Nanobody substitutions against a gamma-glutamylcyclotransferase family protein

The surface this nanobody covers is made of helices rich in alanine and leucine, with neighbouring loops and a scattering of charged side chains. It belongs to a gamma-glutamylcyclotransferase family protein from Alphaproteobacteria.

Target sequence: MADGTARVFVYGTLMRGARNAALLDGAVLVAADATTAEARFVMRQFASSSSPGKQTPGVLAGGGGFVRGEIYAVDEAGLAALDRLEQNGARYRREWAAMSDGGHAWIYLLIAPDPPSERQDRIGHDPATGTFWWERAEPATD

Starting nanobody sequence: DVQLQASGGGSVQAGGSLRLSCVASQNIGDFNIMGWYRQVPGSQRERVALIFGDFTIYAGSVEGRFTISRDNAKNSIYLQMNNLKPEDSAVYYCRASDYSGYWGQGTQVTVSS

All structures and binding changes here are computed predictions, not measurements. Residues are numbered sequentially along each chain, not by an antibody scheme. Each design is made from and compared with the baseline, the best design so far.

What happens to affinity when the binder has tryptophan in place of Phe55?

Result: Predicted affinity falls sharply. In the starting baseline, Phe55 of the CDR2 loop rests against the target's helical Ala80, Ala81 and Arg84. With tryptophan, the binder cannot be placed reliably, perhaps because the double ring is too bulky for this spot.

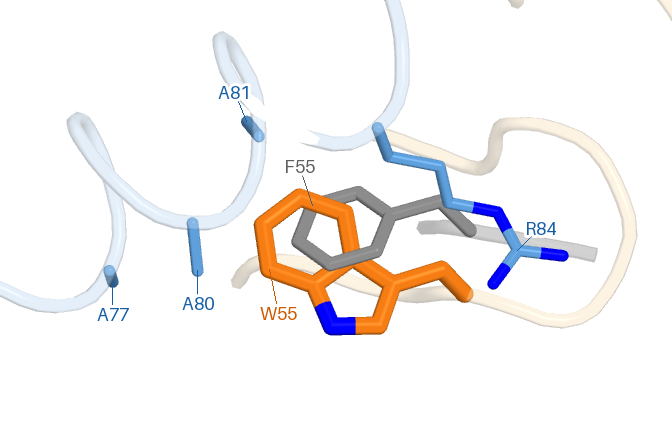
Tryptophan (orange) in place of the binder's Phe55 (gray), with target Ala77, Ala80, Ala81 and Arg84 in blue. Dashes in these pictures mark polar contacts in a single prediction; only those that persist from model to model count as bonds in the text.

Evaluate leucine in place of Phe55: better binder, worse binder, or equivalent?

Result: A far worse binder is predicted, with no dependable arrangement on the target. Leucine is still nonpolar, which suggests that the helix also calls for the flat shape of a ring.

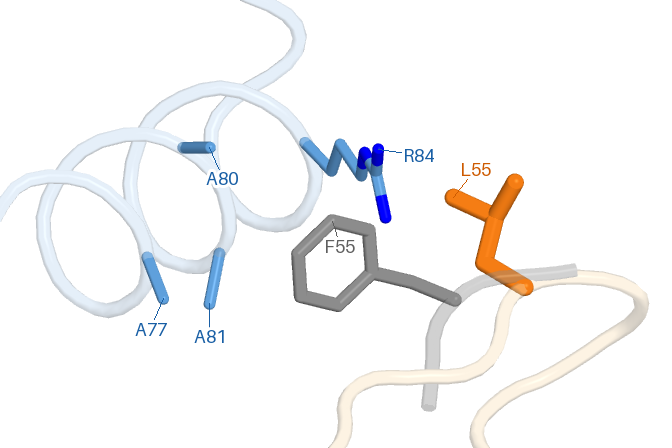
Leucine in place of Phe55, with target Ala80, Ala81 and Arg84.

Is the design with tyrosine in place of Leu50 a poorer binder than the baseline?

Result: Yes, it is predicted to be much poorer. Leu50 in CDR2 touches the target's Ala22, and with tyrosine the binding geometry becomes uncertain. There may be too little room for a large ring with a polar tip.

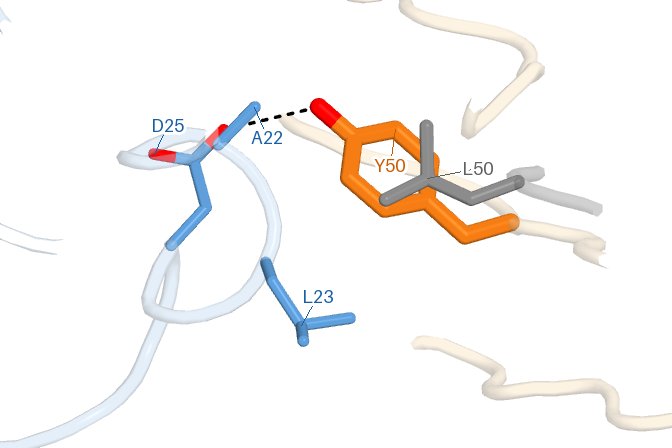
Tyrosine in place of Leu50, with target Ala22, Leu23 and Asp25.

True or false: tyrosine in place of Phe55, together with proline in place of Ser97, changes binding very little.

Result: False; modelled binding deteriorates. In the baseline, Phe55 lies on the helix and Ser97 of CDR3 grazes target Arg19 and Asn20. The new design has no reliable placement. Proline may constrain CDR3 unfavorably, but this pair cannot show which substitution is responsible.

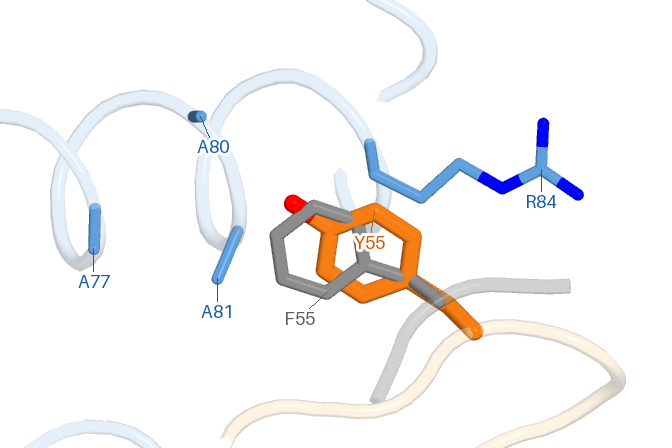
Tyrosine in place of Phe55, with target Ala80, Ala81 and Arg84.

If we put lysine in place of Asp54 and glutamate in place of Asp98, do we lose affinity?

Result: Yes, computed affinity falls steeply. The binder's Asp54 forms a salt bridge with target Arg84, and its Asp98 hydrogen-bonds to target Ser51. The altered complex is too uncertain to read. Repulsion between lysine and Arg84 is plausible, though the longer glutamate could also contribute.

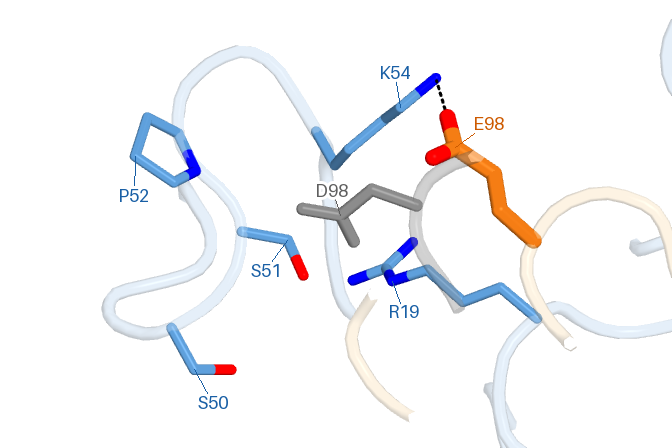
Glutamate in place of Asp98, with target Arg19, Ser51 and Lys54.

Does binding get worse or better with tyrosine in place of Phe31?

Result: Most likely neither; predicted binding is about the same, and the starting design remains the baseline. Phe31 in CDR1 leans on target Arg84, whereas tyrosine only brushes target Ser50. The binder's Leu50 and Asp98 also lose contact with target Ala22 and Ser51, respectively. The contacts do not explain why these losses cost so little.

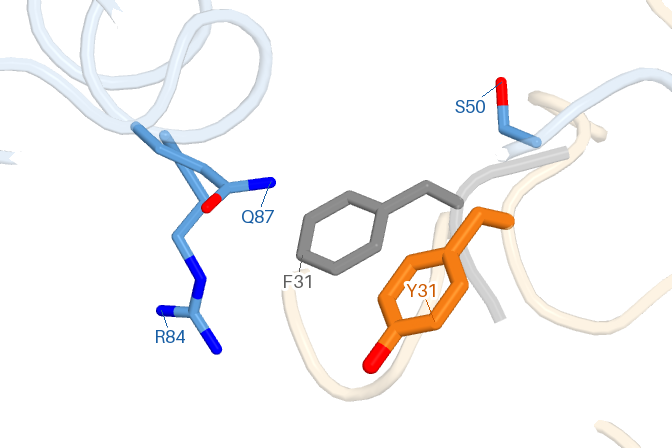
Tyrosine in place of Phe31, with target Ser50, Arg84 and Gln87.

What happens to affinity with glutamate in place of Tyr99?

Result: Predicted affinity rises, and this design becomes the baseline. Tyr99 in CDR3 has no lasting contact, but glutamate lies against target Arg19 and forms salt bridges with Arg19, Lys54 and Arg122. Matching this positive cluster apparently outweighs the nearby negative charge of target Glu138. Among other shifts, the binder's Asp98 trades its hydrogen bond to target Ser51 for a salt bridge with Lys54, and its Phe31 leaves target Arg84.

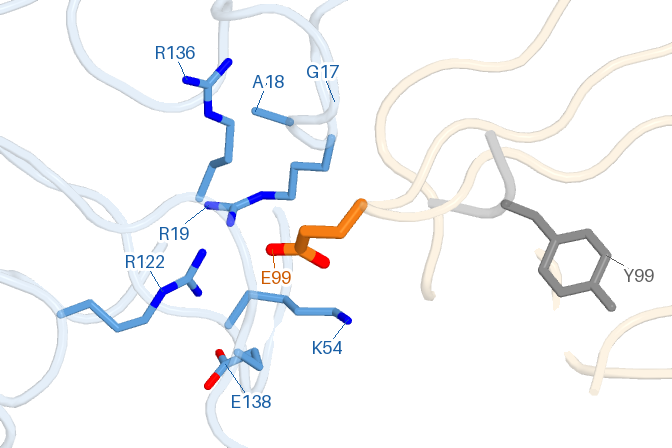
Glutamate in place of Tyr99, the old binder overlaid on the new pose, with target Arg19, Lys54, Arg122 and Glu138.

Evaluate threonine in place of Ser97: better, worse, or equivalent?

Result: A worse binder is predicted. Serine lightly touches target Arg19 and Ala22, while threonine grazes only Arg19. The binder's Asn32 gains a hydrogen bond to target Ser51, so the contacts offer no clear reason for the decline.

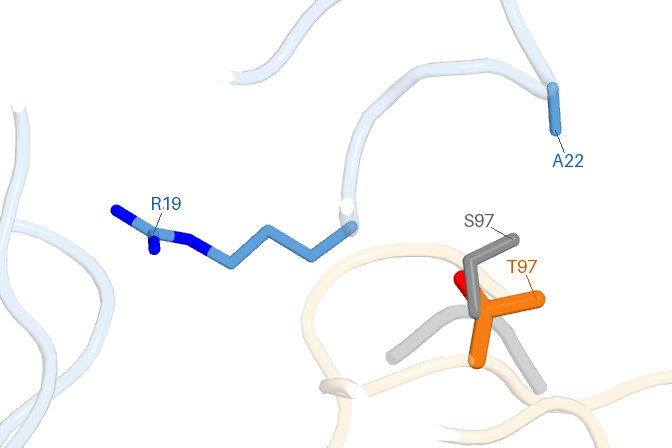
Threonine in place of Ser97, with target Arg19 and Ala22.

Is the design with methionine in place of Phe55 and serine in place of Arg95 a poorer binder than the baseline?

Result: Yes, it is expected to be poorer. Methionine keeps the contact with target Arg84 but loses Ala81, and serine gives up the salt bridge from Arg95 in CDR3 to target Asp25. Either loss could account for the outcome.

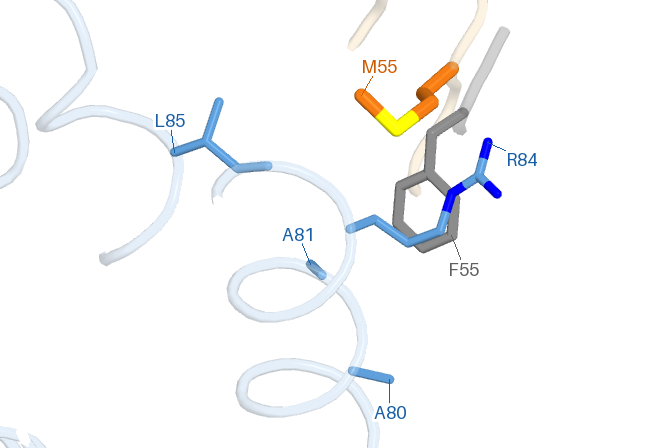
Methionine in place of Phe55, with target Ala81, Arg84 and Leu85.

True or false: tyrosine in place of Phe55, as the only change to the baseline, alters binding very little.

Result: False; predicted binding improves, and Tyr55 joins Glu99 in the baseline. Tyrosine covers target Ala81 and Arg84 just as phenylalanine does, so the contacts do not reveal what its hydroxyl adds. Suspicion for the earlier paired loss now falls on proline, although that design also lacks Glu99.

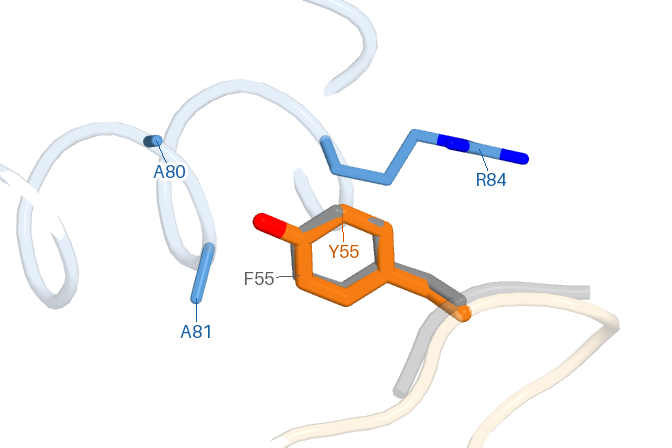
Tyrosine in place of Phe55, with target Ala80, Ala81 and Arg84.

If we put tryptophan in place of Glu99, do we lose affinity?

Result: Yes, modelled affinity falls a long way. In this baseline, Glu99 forms salt bridges with target Arg19 and Arg122 and hydrogen-bonds to the backbone of Glu138. Tryptophan finds no stable partner, and the binder's Arg95 also parts from target Asp25. Since neither aromatic residue engages here, negative charge is probably what matters.

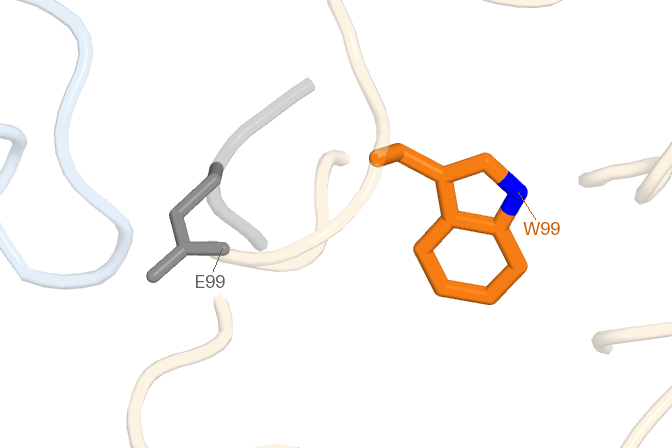
Tryptophan in place of Glu99, the old binder overlaid on the new pose, with no target residue near enough to draw.

Can you tell whether binding gets worse or better with lysine in place of Tyr55?

Result: Worse, according to the prediction. Lysine still lies against target Arg84 but loses Ala81, and the binder's Phe52 comes away from Arg84. A flexible, positive chain seems a poor replacement for a ring beside an arginine.

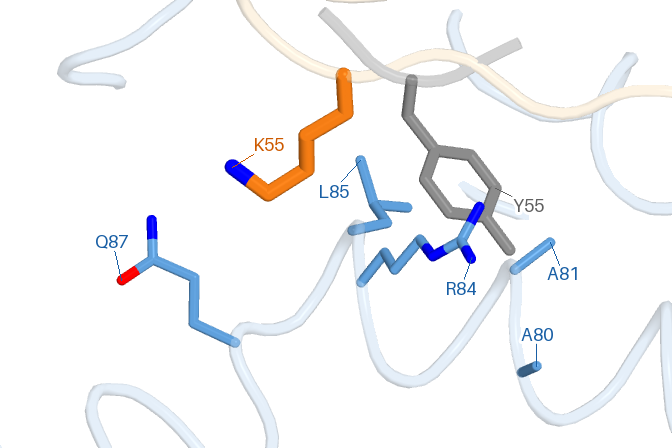
Lysine in place of Tyr55, with target Ala81, Arg84 and Leu85.

What happens to affinity with leucine in place of Ile57 and glycine in place of Ser100?

Result: Computed affinity rises, and both substitutions enter the baseline. Ile57 in CDR2 touches target Ala81, and leucine extends this nonpolar contact to Ala77. Ser100 in CDR3 has no consistent partner, whereas glycine just reaches target Gly17. The binder's Phe52 also gains target Ala81, and its Ser97 hydrogen-bonds to the backbone of target Arg19, although its Ile33 leaves target Leu23. Better helix coverage, a more flexible CDR3, or both may be responsible.

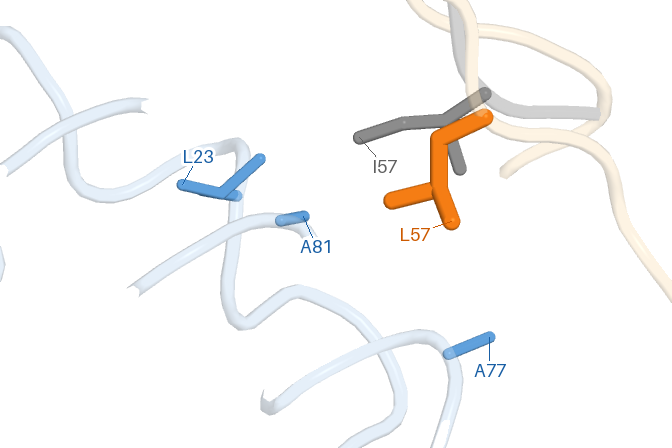
Leucine in place of Ile57, with target Leu23, Ala77 and Ala81.

Evaluate serine in place of Gly29 with threonine in place of Ser97: better, worse, or equivalent?

Result: The prediction is a worse binder. Position 29 in CDR1 makes no lasting contact either way, and threonine keeps the hydrogen bond to the backbone of target Arg19. The binder's Glu99, however, no longer rests against Arg19. Threonine's earlier loss makes its extra methyl group a suspect, but an effect of Ser29 cannot be excluded.

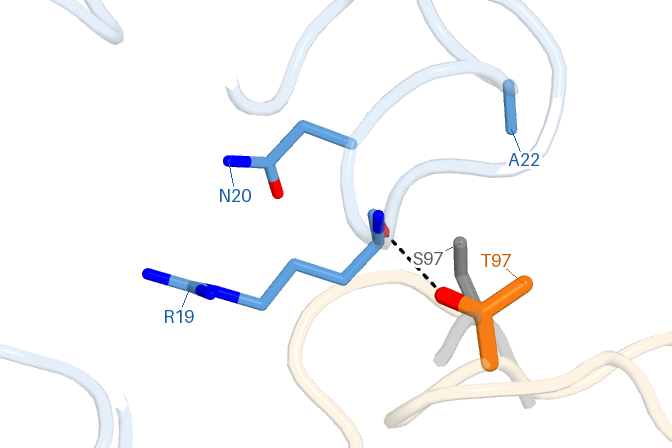
Threonine in place of Ser97, with target Arg19, Asn20 and Ala22.

Is the design with valine in place of Ile33 a poorer binder than the baseline?

Result: Yes, it is modelled as poorer. Ile33 in CDR1 sits against target Asn20, and the smaller valine touches both Asn20 and Leu23. No contact is lost, so the decline is unexplained.

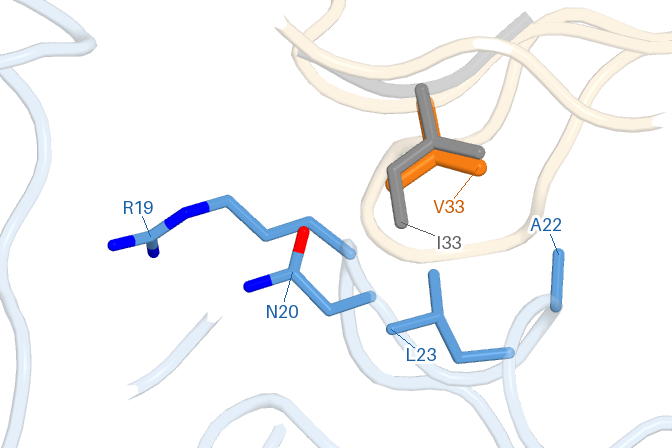
Valine in place of Ile33, with target Asn20 and Leu23.

True or false: aspartate in place of Gly101 changes binding very little.

Result: False; predicted binding deteriorates. Neither residue at this CDR3 position steadily touches the target. Despite some gains elsewhere, the binder's Ser97 loses its hydrogen bond to target Arg19, and its Glu99 shifts its packing from Arg19 to target Lys54. Replacing glycine may change the shape of the loop.

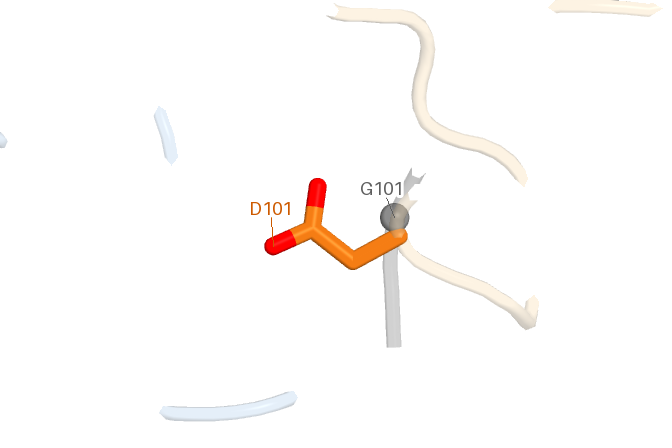
Aspartate in place of Gly101, with no target residue near enough to draw.

The best design overall has tyrosine in place of Phe55, leucine in place of Ile57, glutamate in place of Tyr99 and glycine in place of Ser100. It is predicted to bind far better than the starting nanobody, and its interface is modelled with confidence.

Final sequence: DVQLQASGGGSVQAGGSLRLSCVASQNIGDFNIMGWYRQVPGSQRERVALIFGDYTLYAGSVEGRFTISRDNAKNSIYLQMNNLKPEDSAVYYCRASDEGGYWGQGTQVTVSS

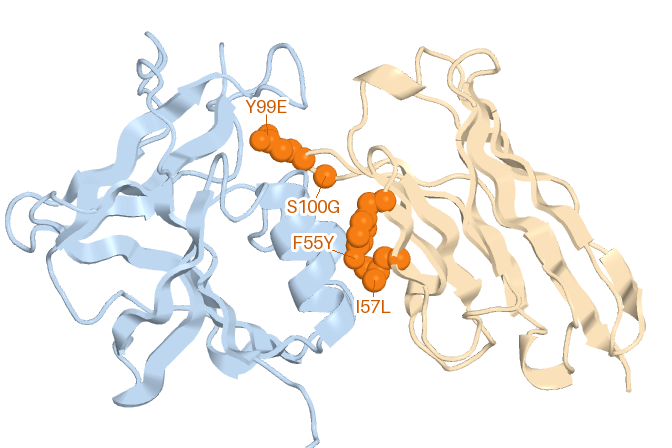
The whole final complex, with the target pale blue, the binder pale orange and the substituted side chains as orange spheres.

Against the target's helical patch of Ala22, Leu23, Ala77, Ala81, Arg84 and Leu85, the predictions favor a largely nonpolar CDR2 face of Leu50, Phe52, Tyr55 and Leu57. Binder position 55 does best with a single aromatic ring, especially tyrosine, which in the final model also hydrogen-bonds to the backbone of target Ala81.

Around that patch, they favor complementary charges and hydrogen bonds. The binder's Glu99 faces target Arg19 and Arg122, and its Asp98 pairs with target Lys54. Its Arg95 and framework residues Tyr37 and Arg47 hold target Asp25, while its Asn32 and Ile33 meet target Asn20. Small residues seem to suit CDR3 positions 97, 100 and 101, though Gly100 is tested only alongside Leu57.

In the binder, the predictions disfavor tryptophan, leucine or lysine at 55, tyrosine at 50, aromatic residues at 99, threonine at 97, valine at 33 and aspartate at 101. Lysine at 54, methionine at 55, serine at 95, proline at 97, glutamate at 98 and serine at 29 appear only in losing pairs, so the case against each is weaker.